# Reshaping a minibinder against a cysteine hydrolase

The starting design was a helical minibinder of 72 residues, modeled against a cysteine hydrolase.

Target sequence: MKKSALLIIDVQNGMFLEENPVFNDKLVIGNILQLIGNAKSNNVPVIYIQHNAPLGKMLEPGTKAWEIHPAITPAKRDTVIQKTTPDAFYKTNLQEVLQKLPIEHLIIAGIQSDVCVDTTCRNAYSLGYEITLVTDAHSTWDSGKLTAQQIINHHNQVLRWFADTQETKDIIFH

Starting binder: SEDDEKYKNMLKEYKERAEKVEKKIKEDPDNKEYKKELKKLKFIIAILKVIPVHPEEQKKYFLKFIEEIEKE

Structure prediction before any mutation:
């Protein structure tokens, strides 16, 4: 079996502010809790991607909004990768970390469905990784005339060109 | 730990609630409220099952989180 890692993208407090939380915020967090628990039970590495915004922006390093959501706080030994673009690989050490483990298969959850999740899925495919997108463990906001649910549904379809798609309950960690 | 026993008891109680709702759905299969309740109960059950592998300080967030789900 190919070696897997769970990749948790940008699940940071700024995405869950009470006044404007990501769509289905409770469902997404609950599903990510299940994924992390099952990954750890099966000795599958959990890798967190943390986005760093410029000074004065919502996800500025060192702010409360920038901190990873407390429900999924990384354990001391978990890897946390810092990024500044939608692509978790671009100008980061993610690929070096994955090659050292080694990892051949990425199980992906996080935020936003149509930005960082989308970009990272496509780049990971181009770099040769097998991808499983967890269809009920990523989310976004309304954008223009599209609802968050429409965006999520669309991406669960279009990303099948690059990834297998599975719900949280069907994910098997080896 | 005492917290682990607490969550085992909660899991048992939620499973019993889910079984009761499943019986009600059999009797009234078009009832949207029972189906919605079952979905919520199964979600809580799935969370409770993974609590033991999470750090102790995160367990208080699980209780708060479950309370928020119950309000829905």
């Amino acid at each position: 079996m190919k070696k897997s890692a769970l990749l948790i993208i940008d699940v940071q407090n700024g995405m869950f502010l009470e006044e404007n939380p990501v769509f289905n915020d409770k469902l997404v967090i609950g599903n990510i809790l299940q994924l992390i628990g099952n990954a750890k039970s099966n000795n599958v590495p959990v890798i967190y991607i943390q986005h760093n915004a410029p000074l004065g922006k919502m996800l500025e390093p060192g702010t409360k909004a920038w901190e990873i959501h407390p429900a999924i706080t990384p354990a001391k030994r978990d890897t946390v990768i810092q990024k500044t673009t939608p692509d978790a690989f671009y100008k980061t050490n993610l690929q070096e970390v994955l090659q050292k483990l080694p990892i051949e298969h990425l199980i992906i959850a996080g935020i936003q469905s149509d930005v960082c999740v989308d970009t990272t899925c496509r780049n990971a495919y181009s770099l040769g990784y097998e991808i499983t997108l967890v269809t009920d463990a990523h989310s976004t906001w309304d954008s223009g005339k599209l609802t968050a649910q429409q965006i999520i549904n669309h991406h669960n379809q279009v990303l099948r060109w690059f990834a297998d798609t599975q719900e949280t309950k069907d994910i098997i960690f080896h | 730990s005492e917290d682990d026993e607490k969550y085992k008891n909660m899991l048992k109680e939620y499973k019993e609630r889910a079984e009761k709702v499943e019986k009600k759905i059999k009797e009234d299969p078009d009832n949207k409220e029972y189906k919605k309740e079952l979905k919520k109960l199964k979600f809580i059950i799935a969370i409770l099952k993974v609590i033991p592998v999470h750090p102790e300080e995160q367990k208080k967030y699980f209780l708060k989180f479950i309370e928020e789900i119950e309000k829905e």

The binder's second and third helices lay against a target helix spanning D25 to S41. Binder F43, A46, I47, V50 and V53 followed that helix, while H54, in the connecting loop, sat over target L33, I36 and G37. On the third helix, Q58 and Y61 reached the target loop around P70, F62 and F65 added hydrophobic contacts, and E68 and terminal E72 met target K26.

All structures here were computed, so read every effect on binding as a prediction rather than a measurement. Each candidate was built from the parent sequence, meaning the best design up to that point. Replacements always refer to the binder.

## 1. V53->Q/H54->W/Y61->F/F65->I

The V53->Q/H54->W/Y61->F/F65->I variant was expected to bind far more weakly than the parent sequence. No reliable pose emerged. Bulky tryptophan may have crowded the site at target L33, I36 and G37, or isoleucine may have covered target K26, I29 and G30 less well than phenylalanine, but the effects could not be separated.

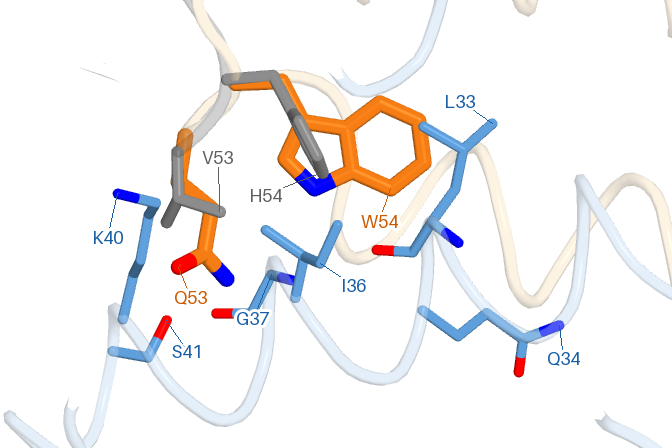
H54->W and V53->Q overlaid on the parent pose near target L33, I36 and G37, with old side chains gray, new ones orange and target residues blue. Dashes in these pictures mark polar contacts in a single prediction; only those that persist from model to model count as bonds in the text.

## 2. V53->F/E68->D

The V53->F/E68->D variant performed far worse than the parent sequence in the predictions, and its placement was uncertain. V53 had rested on target G37. Glycine lets a neighboring helix come close, so a phenyl ring may not have fitted, while aspartate had less reach toward target K26.

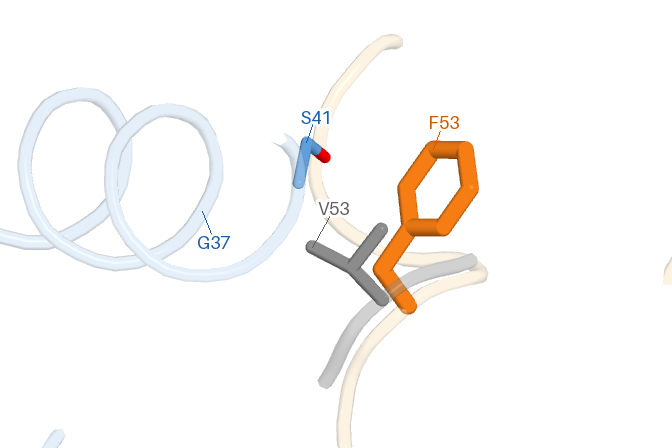
V53->F overlaid on the parent pose beside target G37 and S41.

## 3. F43->T/H54->L

Predicted affinity for the F43->T/H54->L variant fell steeply, with no dependable pose. Threonine offered little nonpolar surface for target L27 and G30, and leucine could not keep histidine's hydrogen bond to the target L33 backbone. Either change might have mattered.

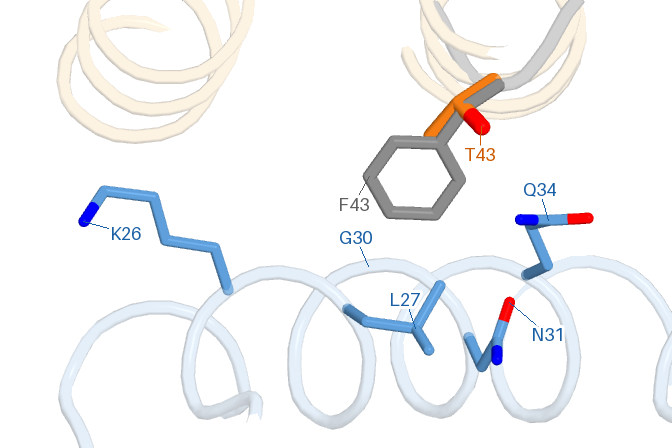
F43->T overlaid on the parent pose near target L27 and G30.

## 4. K49->R/V53->E/H54->F/F65->R

The binder with K49->R/V53->E/H54->F/F65->R was predicted to underperform the parent sequence badly. It could not be placed with confidence. K49 had made no steady contact, but positions 53 and 65 had packed against the target helix, where burying new charges would plausibly be costly.

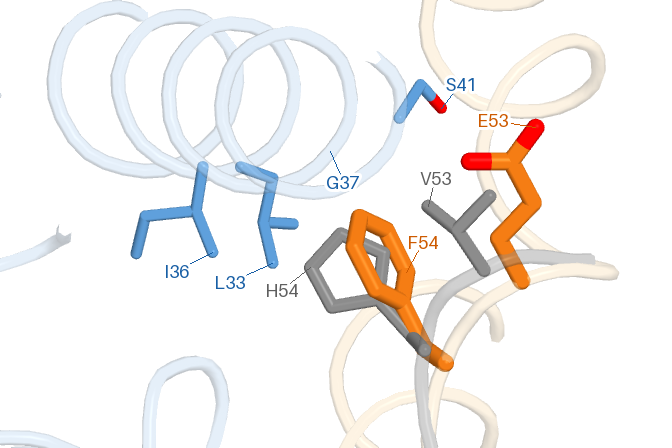
H54->F and V53->E overlaid on the parent pose near target L33, I36 and G37.

## 5. H54->F

The H54->F variant was expected to bind more strongly than the parent sequence. Phenylalanine gave up the hydrogen bond to the target L33 backbone but still packed against L33, I36 and G37, suggesting that a nonpolar ring suited this patch better. It also suggested that the previous candidate's trouble lay in its other replacements. This became the parent sequence.

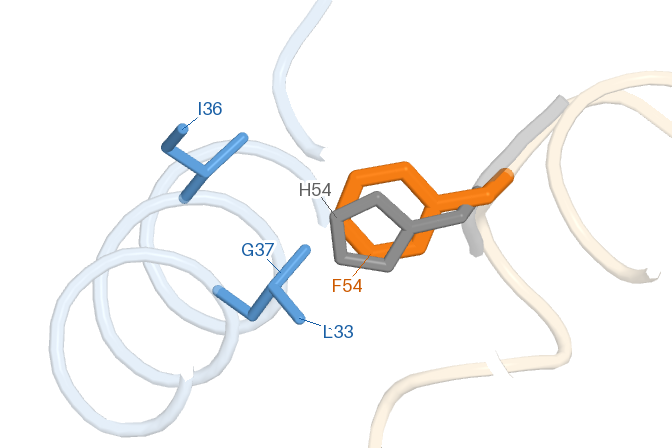
H54->F against target L33, I36 and G37.

## 6. F43->L/A46->Y

In the modeling, the F43->L/A46->Y variant fared far worse than the parent sequence. No trustworthy pose was found. Leucine kept position 43 hydrophobic, whereas tyrosine put a rigid ring where a methyl group had met target Q34. Crowding there was a possible, unproven cause.

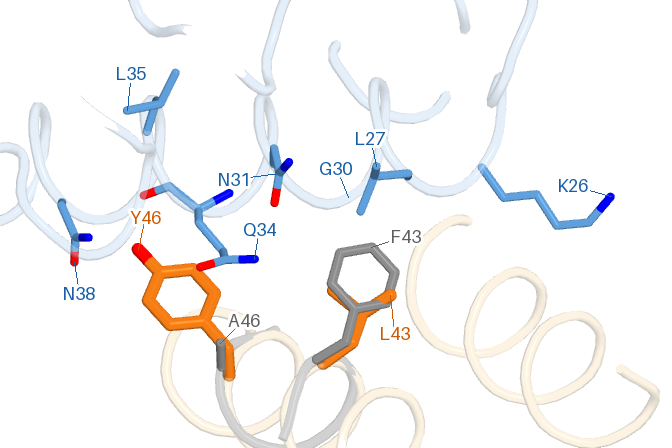
F43->L and A46->Y overlaid on the parent pose near target L27, G30 and Q34.

## 7. A46->R/F62->I

Predicted affinity for the A46->R/F62->I variant rose sharply. Arginine kept the packing against target Q34 and added a hydrogen bond to it, as a long, flexible side chain with a polar tip can. Isoleucine preserved the contact with target L33, and binder V53 now also touched target K40. The new bond was an appealing explanation, but neither replacement was tested alone. Both entered the parent sequence.

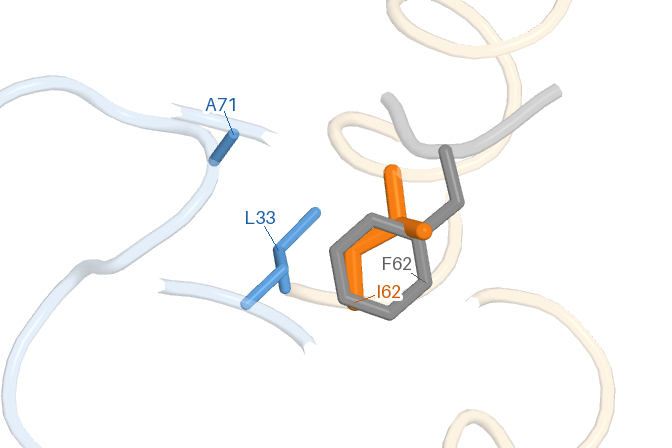
F62->I beside target L33 and A71.

## 8. R46->Q/I47->D/V50->K/E68->L

The binder with R46->Q/I47->D/V50->K/E68->L was predicted to fall far short of the parent sequence, and its pose was unresolved. E68 had only grazed target K26. More likely culprits were the charges replacing I47 and V50, which had covered target G30, Q34 and G37, and the loss of arginine's reach.

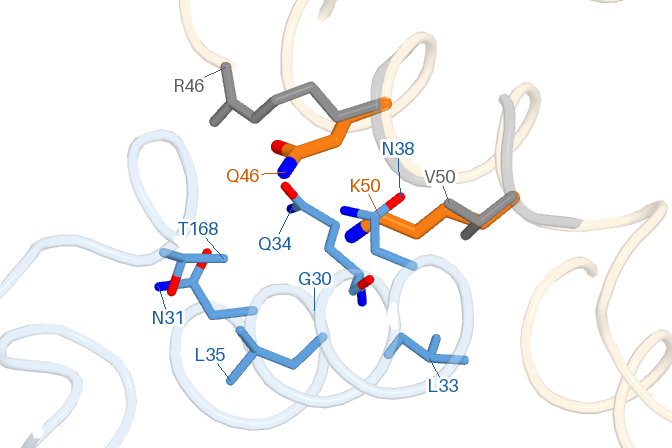
V50->K and R46->Q overlaid on the parent pose near target G30, Q34 and N38.

## 9. F43->A/E68->K

The F43->A/E68->K variant was expected to bind much more weakly than the parent sequence. Where phenylalanine had packed against target L27 and G30, alanine only brushed L27 and Q34. K68 lay against the like-charged target K26, whose salt bridge to binder E72 disappeared. New contacts from binder K39 and I47 apparently did not compensate.

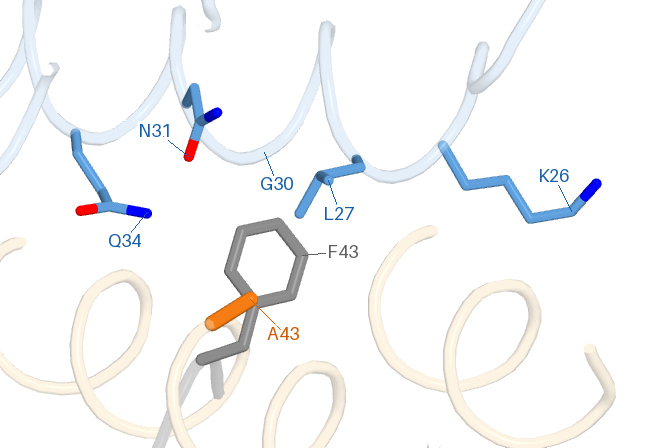
F43->A near target L27, G30 and Q34.

## 10. K39->E

Against the target, the K39->E variant performed about on par with the parent sequence in the predictions. Neither lysine nor glutamate made steady target contact, which probably explained why reversing the charge mattered so little. The parent sequence was retained.

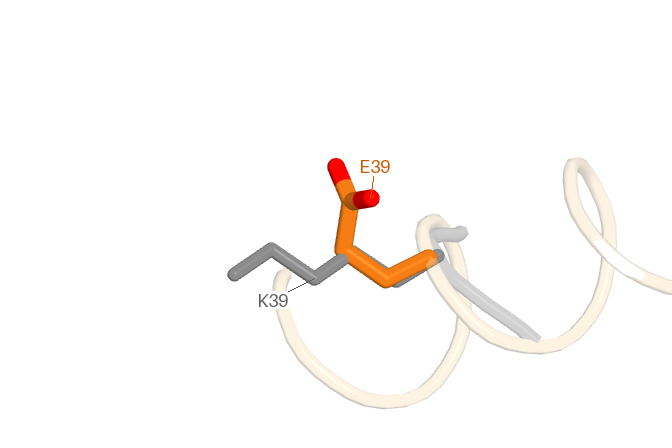
K39->E, with no target residue close enough to be drawn.

## 11. E13->Y/R46->A/V53->L/P55->S

Predicted affinity for the E13->Y/R46->A/V53->L/P55->S variant went down. Positions 13 and 55 stayed off the interface. Alanine still touched target Q34 but lost the hydrogen bond, consistent with a useful role for arginine. L53 kept target G37 while trading K40 for S41, and binder Q58 lost a bond to the target A71 backbone, so the cause remained uncertain.

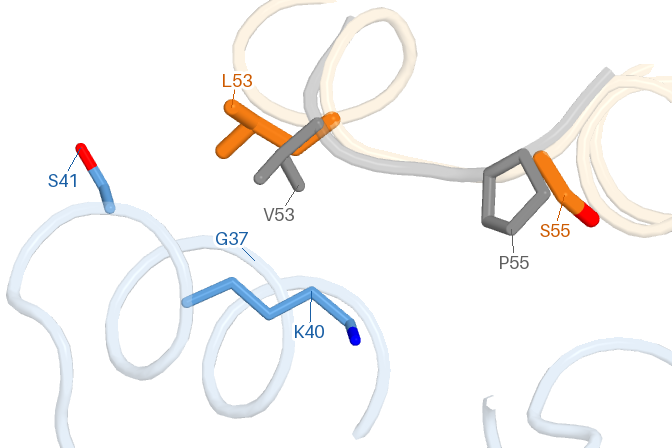
V53->L and P55->S near target G37, K40 and S41.

## 12. R46->Y/I47->T/F54->D/E72->Y

The binder with R46->Y/I47->T/F54->D/E72->Y was predicted to trail the parent sequence by a wide margin. No convincing pose was obtained. Aspartate was a poor chemical match for target L33 and I36, threonine made position 47 more polar, and the tyrosines removed the arginine bonded to target Q34 and the glutamate paired with target K26.

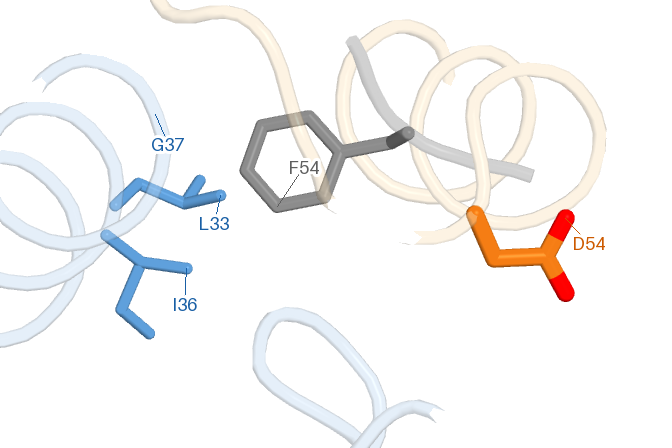
F54->D overlaid on the parent pose near target L33, I36 and G37.

## 13. D3->N/K39->E/F43->L/Y61->E

The D3->N/K39->E/F43->L/Y61->E variant was expected to bind more tightly than the parent sequence. Positions 3 and 39 made no steady contact, L43 still covered target L27 and G30, and E61 still met target P70.

Nearby, binder R46 gained a hydrogen bond to target N31, and I47 reached target L33. Binder Q58 gained a backbone bond to target P70 and lost one to T73, while F65 lost target G30. A small repositioning may have helped, though no single replacement could be credited. Leucine's acceptance here pointed toward tyrosine as the problem in candidate 6. All four replacements were carried forward.

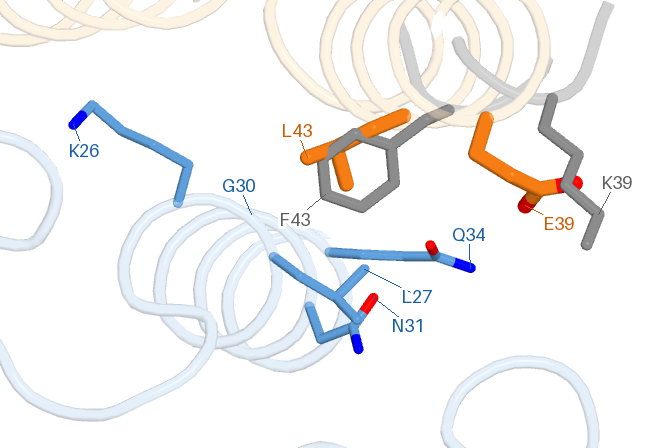
F43->L and K39->E, with target L27, G30 and Q34 among the residues drawn.

## 14. I47->T

The I47->T variant performed far worse than the parent sequence in the modeling. Isoleucine had packed against target G30 and L33, but smaller, polar threonine hardly reached either, and binder R46 lost its packing against target Q34. Despite new contacts elsewhere, this lone replacement suggested that position 47 needed nonpolar bulk.

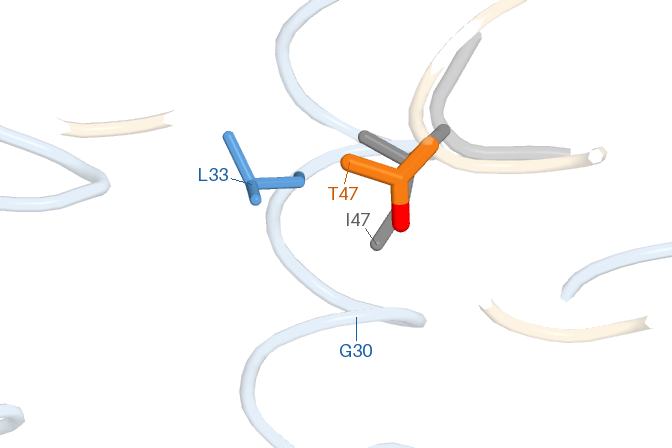
I47->T beside target G30 and L33.

## 15. R46->M/V50->M/V53->A/E61->Q

Predicted affinity for the R46->M/V50->M/V53->A/E61->Q variant declined. M46 packed against target G30 and Q34 but lacked arginine's hydrogen bonds, and A53 no longer reached target K40. M50 and Q61 kept their predecessors' partners. The losses at 46 and 53 were therefore the likelier causes.

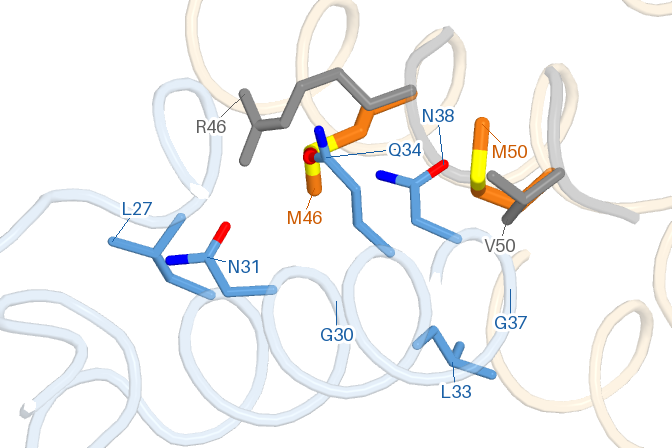
V50->M and R46->M near target G30, N31, Q34 and G37.

## What the predictions favored

Candidate 13 was the best design, with a confidently modeled interface and far better predicted binding than the start. It carried D3->N/K39->E/F43->L/A46->R/H54->F/Y61->E/F62->I.

Final binder: SENDEKYKNMLKEYKERAEKVEKKIKEDPDNKEYKKELEKLKLIIRILKVIPVFPEEQKKEILKFIEEIEKE

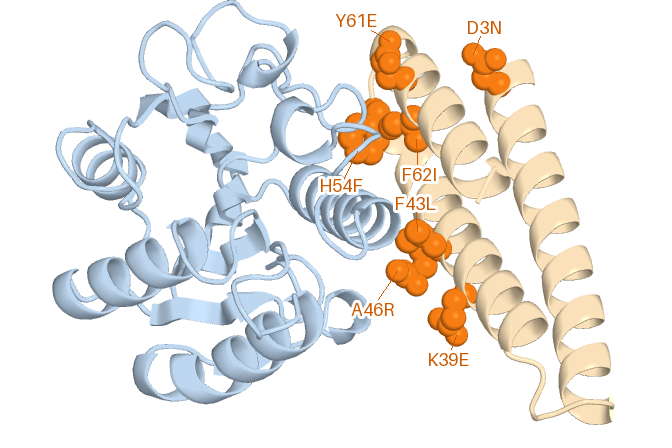
The final complex, with the target pale blue, the binder pale orange and side chains that differ from the start as orange spheres.

The predictions favored close, nonpolar packing along the target helix at G30, L33, I36 and G37. The clearest evidence came from single replacements: phenylalanine beat histidine at binder position 54, and isoleucine far outperformed threonine at 47. The best designs also had leucine or phenylalanine at 43, compact valines at 50 and 53, isoleucine at 62 and phenylalanine at 65, although these were only varied in combinations.

Polar contacts bordered this core. The models favored designs with binder R46 bonding to target N31 and Q34, Q58 bonding to the target backbone at P70 and A71, and E72 pairing with target K26, despite the nearby target D25.

The predictions argued against charges in the nonpolar core, small side chains at 43 or 47, bulky rings at 46 or 53, and a positive charge facing target K26. Apart from threonine at 47, these warnings came from grouped replacements and remained tentative.